The starting design is an 80-residue minibinder that lays its second and third helices across strands of its target, a eukaryotic NIF system FeS cluster assembly protein with a NifU N-terminal domain.

Target: RLYHENVIDHYENPRNVGAMDKNAKDVGTGLVGAPACGDVMKLQIQVDENGTIVDSKFKTFGCGSAIASSSVATEWLKGKSVEDCLKIKNTDIASHLKLPPVKLHCSMLAEDAIKAAISDYKRKQ

Starting design: SEEEEDENLEKEFKKILKSLKKLLKKMKRKGKKGKEVKQLEKILEVFEKYSFDPDNPNAKEMVEILKEFKDFYEDVVKNA

Backbone model:
């Protein structure tokens, strides 16, 4: 087995692939890249009036670890407050996926995307 | 035809990449510093190293993502 079963699951069955209207006031968009991995990611969040993530979507170009990290991140965001989403760490994602050290940049990309999406959302408020 | 679609896709990739480089220069001239500039520099580094290959099954998705990035950074420059 070349990858952990969680990577294979999220790579073959990615959750929350798609897009939202970047111009909507309740949508935050994060665009990030990791040159070391050759990955780019767009991650979007939709936030309700109480500051809770009600939906999240992603599009990722890159390796399977990057796609899996994006998939895990978008699942974990749903139902959390914006403040609690900032507590999600790349190490939590990497641990869940059992990523080898050379792939840690993929989980870091997902953490950075979350922060960027939240920053964009807050700017619109 | 597929061959015409592949050639148009590569032309579009190169065009969008040039546009993003121009947007980066505009952001720097407007005195933008910090995270937005660094993020676009990283994104451009990924795509500048990308060897466009019509046999790559993800080529259309990559160009679509690039279009979305261009549209986003155009708004960043306009609203700065």
């Amino acid at each position: 087995r070349l990858y952990h079963e969680n990577v294979i699951d999220h790579y073959e069955n990615p959750r929350n692939v798609g897009a939202m209207d970047k111009n909507a006031k309740d949508v935050g968009t994060g665009l990030v890249g990791a040159p070391a991995c050759g990955d780019v990611m767009k991650l979007q969040i939709q936030v309700d009036e109480n500051g809770t993530i009600v939906d999240s979507k992603f599009k990722t170009f890159g390796c399977g670890s990057a796609i899996a990290s994006s998939s895990v991140a978008t699942e974990w965001l749903k139902g959390k407050s914006v403040e609690d989403c900032l507590k999600i760490k790349n190490t939590d994602i990497a641990s869940h996926l059992k990523l080898p050290p050379v792939k840690l940049h993929c989980s870091m990309l997902a953490e950075d995307a979350i922060k960027a999406a939240i920053s964009d959302y807050k700017r619109k408020q | 035809s597929e061959e015409e679609e592949d050639e148009n896709l590569e032309k579009e990739f190169k065009k969008i990449l040039k546009s993003l480089k121009k947007l980066l220069k505009k952001m720097k001239r407007k005195g933008k510093k910090g995270k937005e500039v660094k993020q676009l520099e990283k994104i451009l580094e990924v795509f500048e190293k990308y060897s466009f290959d019509p046999d790559n099954p993800n080529a259309k998705e990559m160009v679509e993502i690039l279009k979305e990035f261009k549209d986003f950074y155009e708004d960043v420059v306009k609203n700065a």

The binder's I43, V46, F47, Y50, M62, I65, F69, F72 and Y73 cover a hydrophobic surface that includes the target's L31, V32, V40 and F61. Binder E68 and D75 form salt bridges with target lysines. All structures and binding effects here are computed, not measured.

## Position 65

What does I65L, in the binder's third helix, do?

It brings a predicted gain and is carried forward. Isoleucine touches the target's K59 and F61, whereas leucine keeps only K59, so the contacts do not explain the improvement. Leucine's greater preference for helices may contribute.

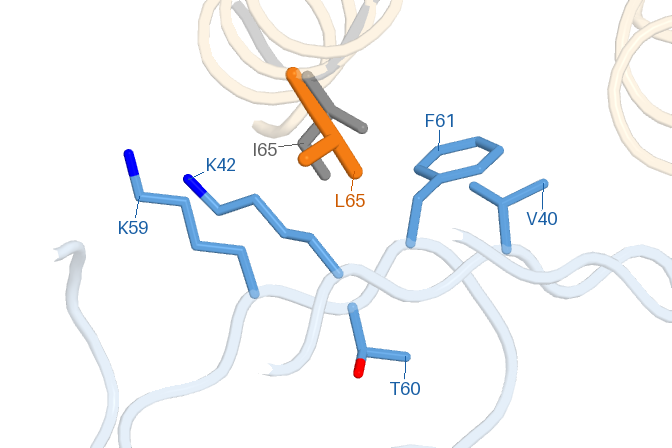
I65L beside target V40, K42, K59 and F61, with the old side chain gray, the new one orange and target residues blue. Only one of the repeated predictions is pictured each time, with dashes for its possible hydrogen bonds; the description keeps to bonds found in a majority of the models.

## Positions 47, 62, 65 and 73

How do F47Y, M62Q, L65M and Y73A fare together?

Predicted affinity is far lower than for the best design so far. Methionine reaches more of the target, and Q62 still meets target F61. However, Y47 loses F61, alanine gives up the tyrosine's contact with target L31, and binder E68 loses its salt bridge to target K59. Extra contacts at one position evidently need not improve the whole.

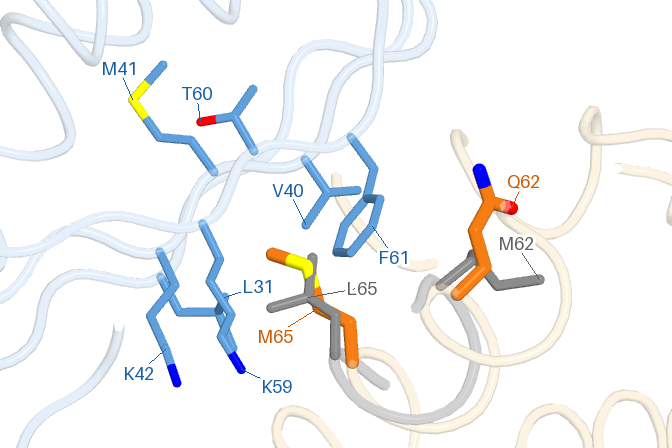
L65M and M62Q with target V40, M41, K42, K59 and F61.

## Positions 39, 46, 72 and 75

What follows from Q39Y, V46T, F72Q and D75Y?

The predicted loss is large, and the variant cannot be placed reliably on the target. Polar groups replace hydrophobic ones against target V40 and L31, and the charge that paired with target K22 disappears. Any of these, or the bulkier residue 39, could be responsible.

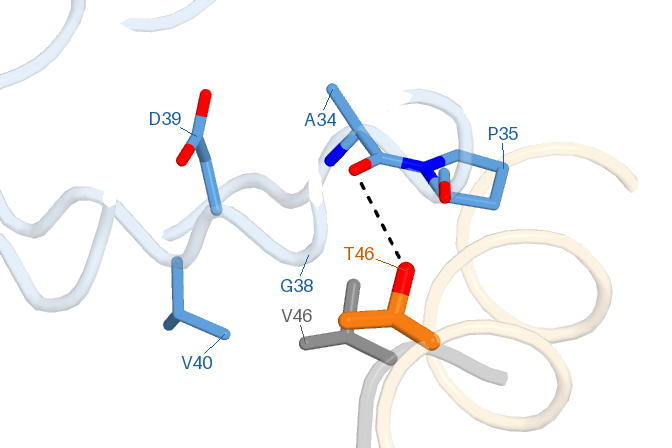
V46T near target P35, G38 and V40.

## Positions 39, 50, 69 and 72

Do Q39W, Y50R, F69V and F72N help or hurt?

They are predicted to be strongly deleterious. W39 reaches target K115 and A116 but loses the hydrogen bond to the G33 backbone, while R50 trades packing on target F61 for a hydrogen bond to the G38 backbone. The smaller V69 and N72 keep target L31 but release V40 and T29, respectively. Thinner hydrophobic coverage is a plausible cause.

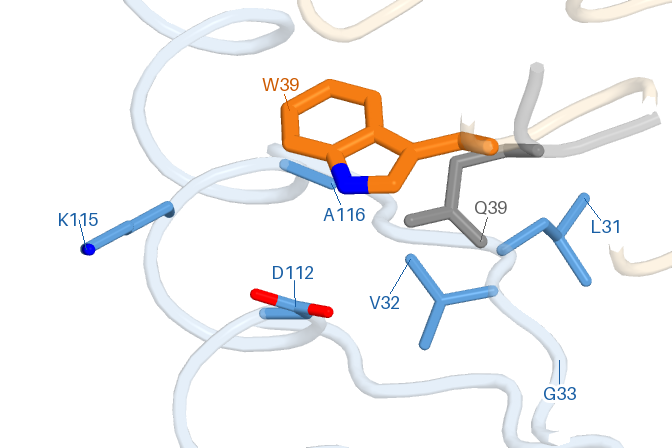
Q39W among target V32, G33, K115 and A116.

## Position 47

What happens with F47Y alone, in the second helix?

This single substitution causes a large predicted loss, leaving no dependable model of the complex. The phenylalanine rests against target V40 and F61, where an added hydroxyl may be crowded or lack a hydrogen-bond partner. F47Y could therefore account for much of the earlier loss in which it took part.

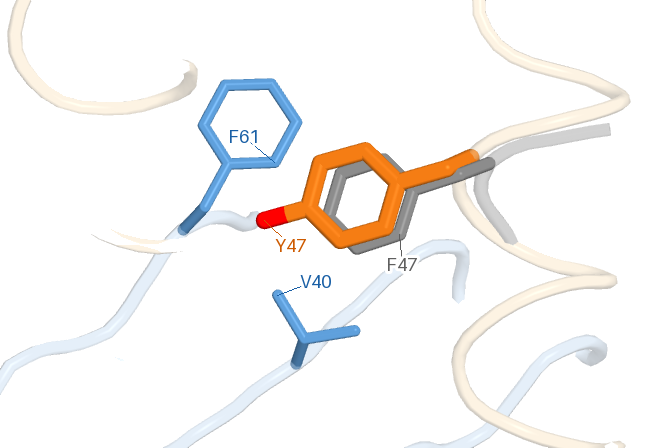
F47Y beside target V40 and F61.

## Position 72

How does F72W, in the third helix, compare?

It is predicted to be neutral and is not kept. The larger ring retains target T29 and L31 and extends to K22 and D120, while binder Q39 loses its contacts with V32 and G33. There seems to be room for tryptophan, without a net benefit.

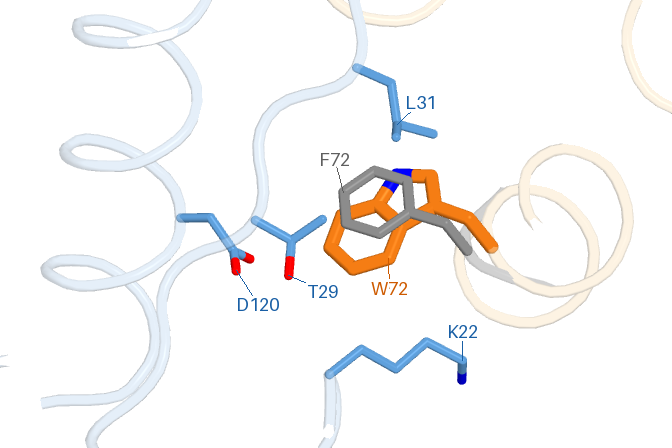
F72W with target K22, T29, L31 and D120.

## Position 79

Does N79Q, near the binder's C-terminus, make a difference?

Predicted affinity is essentially unchanged, so asparagine stays. It has no consistent target contact, whereas the longer glutamine hydrogen-bonds to target R123. An exposed bond like this may add little because water competes for both partners.

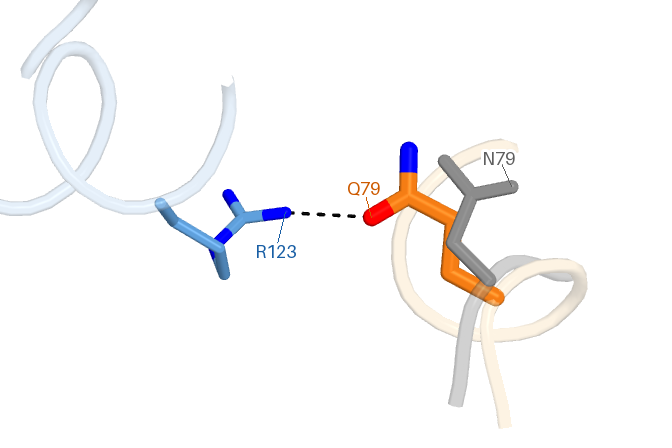
N79Q and target R123.

## Position 62

What is the effect of M62L, in the third helix?

Predicted affinity is higher, and this becomes the best design so far. Both side chains lie against target F61, and binder F69 now also touches target M41. The less flexible leucine may offer the aromatic ring a steadier hydrophobic surface.

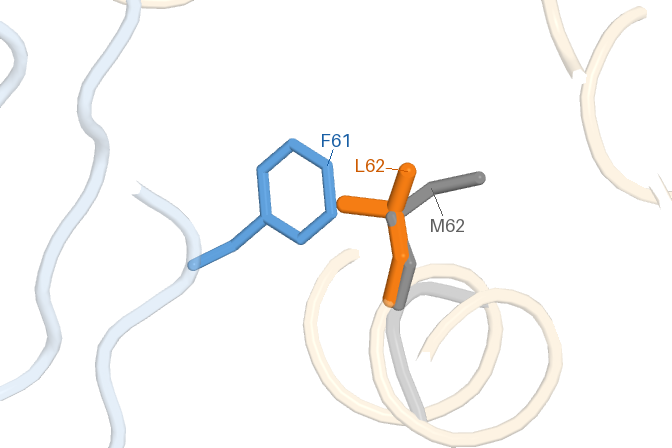
M62L next to target F61.

## Positions 43, 45, 47 and 65

Where do I43L, E45R, F47I and L65D leave the design?

They give a large predicted loss, with no trustworthy binding arrangement. The set reshapes two side chains over target V40, reverses a charge beside target P35 and puts a carboxylate in place of leucine. Losing the ring at 47 is a reasonable suspect, though nothing here isolates it.

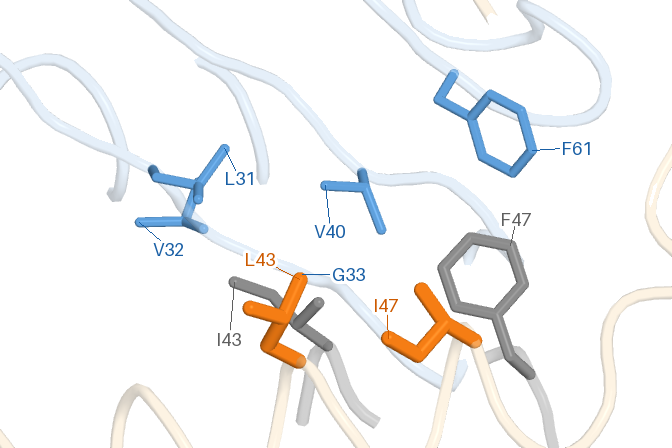
I43L and F47I near target L31, V32, V40 and F61.

## Positions 68, 69, 72 and 76

What comes of E68D, F69I, F72W and V76Y, all in the third helix?

The combination is predicted to be beneficial, and all four are carried forward. D68 preserves the salt bridges to target K42 and K59 and also packs against that K42. I69 keeps target L31 but leaves V40 and M41, W72 adds target K22, and Y76 grazes target R123, where valine had no regular contact. Since F72W was neutral alone, the gain probably involves the other substitutions or their fit together.

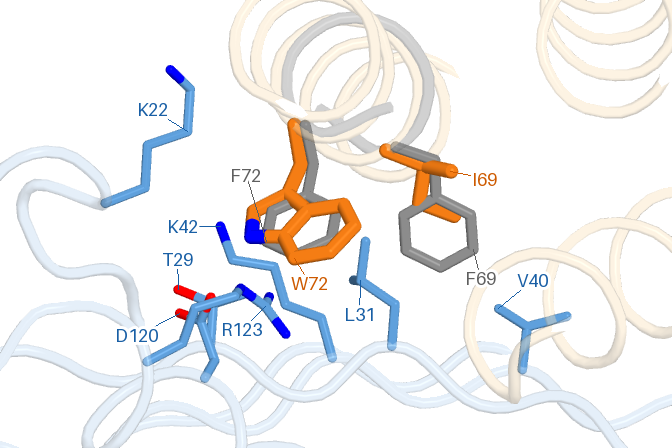
F72W and F69I with target K22, T29, L31, V40 and D120.

## Position 47 again

How does the design respond to F47G?

Predicted affinity is much lower, and the binder's placement becomes uncertain. Glycine removes the side chain spanning target V40 and F61 and tends to weaken helices. Together with the tyrosine result, this suggests a close requirement for phenylalanine.

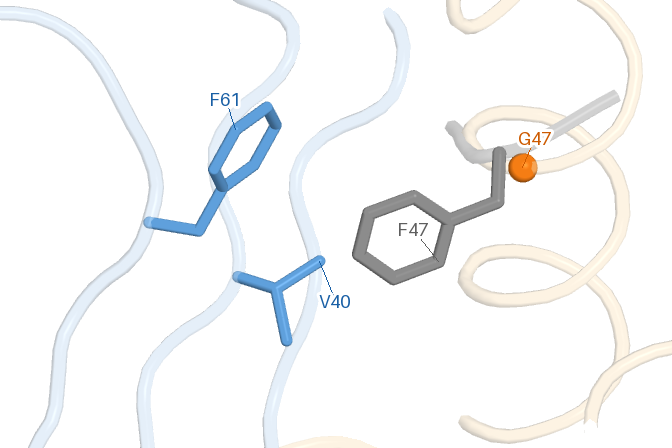
F47G laid onto the earlier design's pose, beside target V40 and F61.

## Positions 39, 42, 50 and 68

What do binder substitutions Q39M, K42L, Y50I and D68A produce?

A large predicted loss results, without a reliable bound structure. Methionine cannot reproduce glutamine's side-chain hydrogen bond to target G33, alanine cannot pair with target K42 and K59, and isoleucine removes a ring from beside target F61. Making polar positions hydrophobic may be costly, but the individual effects are unresolved.

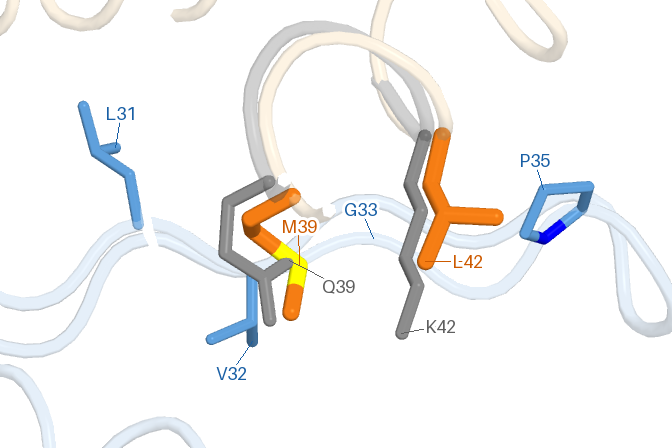
Binder Q39M and K42L near target V32, G33 and P35.

## Positions 39, 43 and 47

What about Q39G, I43F and F47P, all in the second helix?

These are predicted to be highly deleterious, and no convincing complex emerges. Glycine and proline could disrupt the helix, phenylalanine may crowd target L31, V32 and V40, and the ring at 47 is gone again.

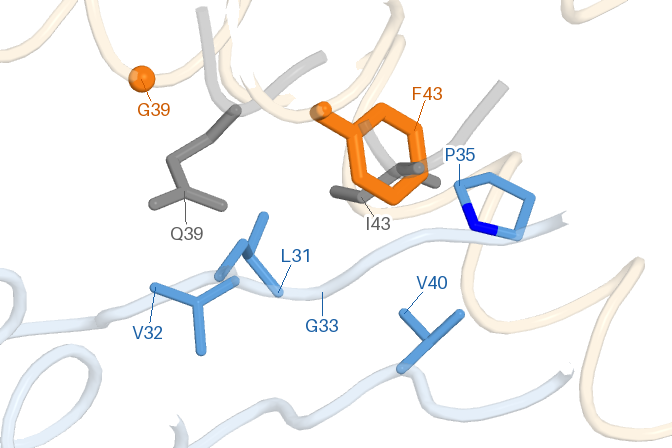
I43F and Q39G with target L31, V32, G33 and V40.

## Positions 43, 46, 73 and 75

How do I43L, V46I, Y73W and D75V perform?

Predicted affinity falls sharply. I46 adds target G33 and A34, and W73 keeps target L31, but L43 loses L31 and V32, and V75 abandons the salt bridge to target K22. Binder F47 also parts from target F61. Altered packing along the second helix may be to blame.

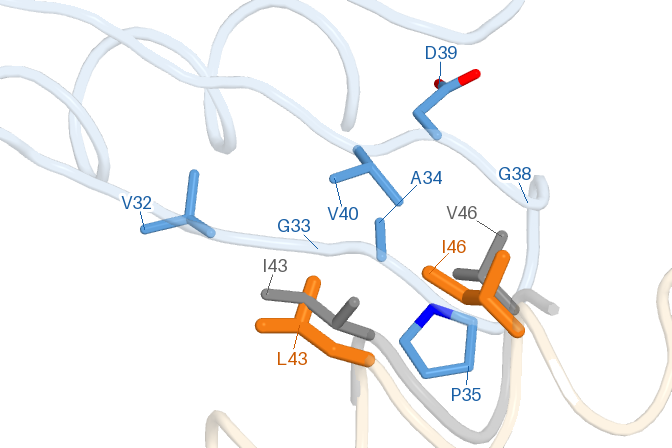
V46I and I43L beside target V32, G33, A34, P35 and V40.

## Positions 23, 32 and 42

What changes with L23N, K32L and K42N in the binder?

There is a predicted gain, and all three are kept. Positions 23, in the first helix, and 32, in a loop, make no lasting target contact before or after. N42 retains the lysine's packing on target G33 and P35 and adds a hydrogen bond to the G33 backbone. That makes it an attractive explanation, although the other two could act through the binder's fold.

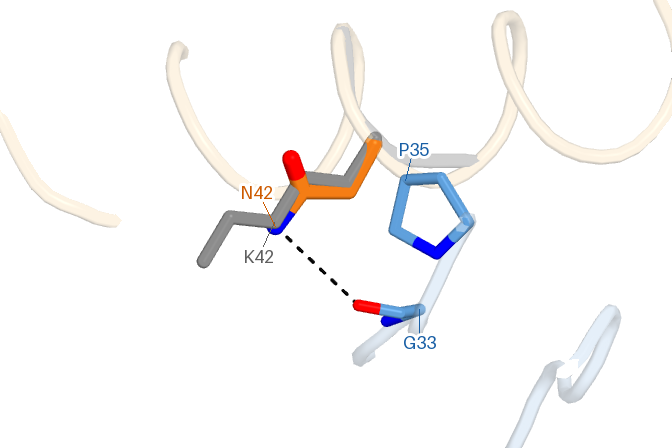
Binder K42N with target G33 and P35.

## Position 62 again

Does L62V shift the balance?

It is predicted to be neutral, and leucine remains. Valine still touches target F61, as binder V46 now does too, while binder L65 loses target V40. Either branched hydrophobic side chain appears adequate here.

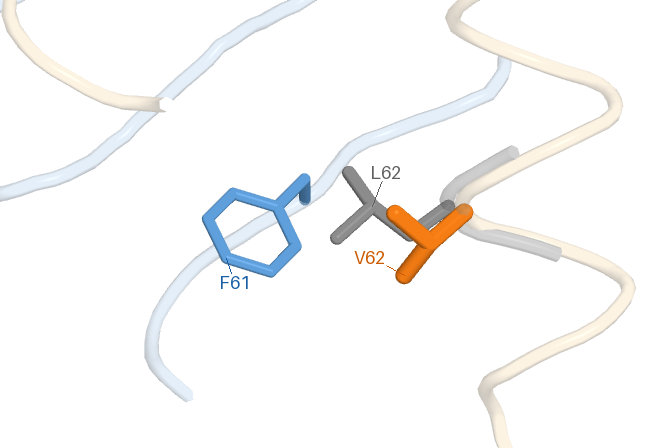
L62V beside target F61.

## Position 39

What does Q39N, in the second helix, do?

Predicted affinity is about the same, so glutamine is retained. The shorter amide gives up target V32 and G33 and hydrogen-bonds to the target L31 backbone instead. Binder N42 also loses its bond to G33, suggesting that this particular bond is dispensable.

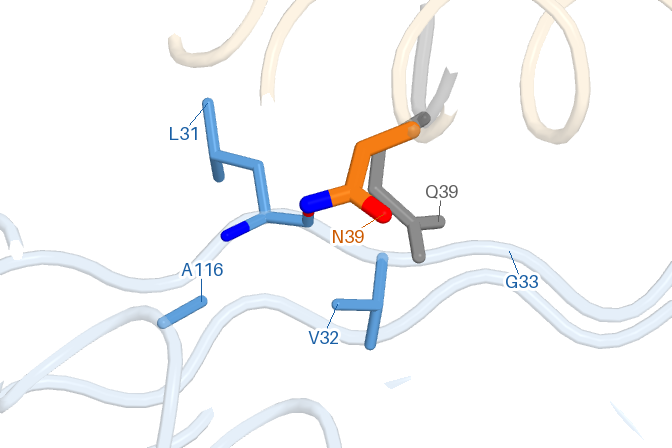
Q39N near target L31, V32 and G33.

## Positions 42, 50 and 68

How do N42M, Y50I and D68E compare with the best design so far?

They bring a predicted loss and are not adopted. M42 packs on target G33 and P35 without the hydrogen bond, I50 still touches target F61, and E68 keeps both salt bridges. Binder L65 loses target V40. Several modest changes in fit may add up, and none can be singled out.

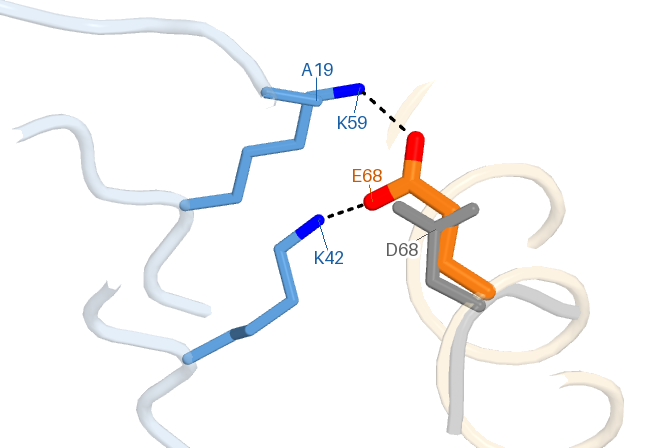
D68E with target K42 and K59.

## What the target wants

The best design overall carries L23N, K32L, K42N, M62L, I65L, E68D, F69I, F72W and V76Y. Its predicted affinity is far higher than the starting design's, and its interface is modelled with confidence.

Final design: SEEEEDENLEKEFKKILKSLKKNLKKMKRKGLKGKEVKQLENILEVFEKYSFDPDNPNAKELVELLKDIKDWYEDYVKNA

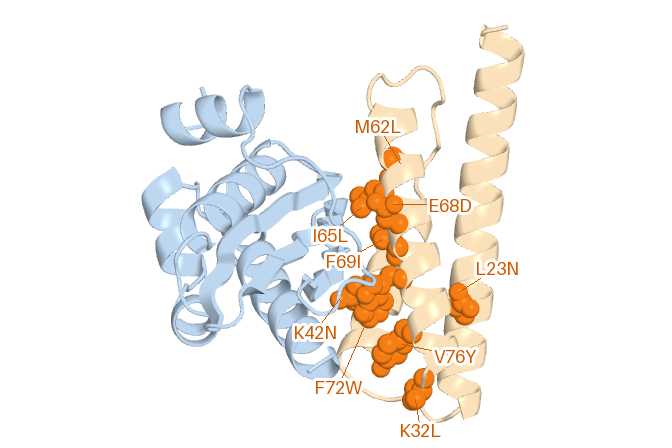
The final complex, with the target pale blue, the binder pale orange and side chains that differ from the start as orange spheres.

The predictions favor a closely fitted hydrophobic center over target L31, V32, V40 and F61. Phenylalanine at binder position 47 is the clearest requirement, since every replacement accompanies a large predicted loss. Leucine is favored at 65, and leucine or valine suits 62. Binder I43, V46, Y50, I69 and Y73 complete this surface, with an aromatic residue at 72 over target T29 and L31, though the evidence for most of these comes from combined substitutions.

Around that center, the predictions favor amides at binder positions 39 and 42, beside the target backbone from L31 to G33, and acidic residues at 68, facing target K42 and K59, and at 75, facing target K22. They argue against polar groups in the hydrophobic center, glycine or proline in the second helix, and removal of the acidic partners. An extra contact or exposed hydrogen bond is not enough on its own to raise predicted affinity.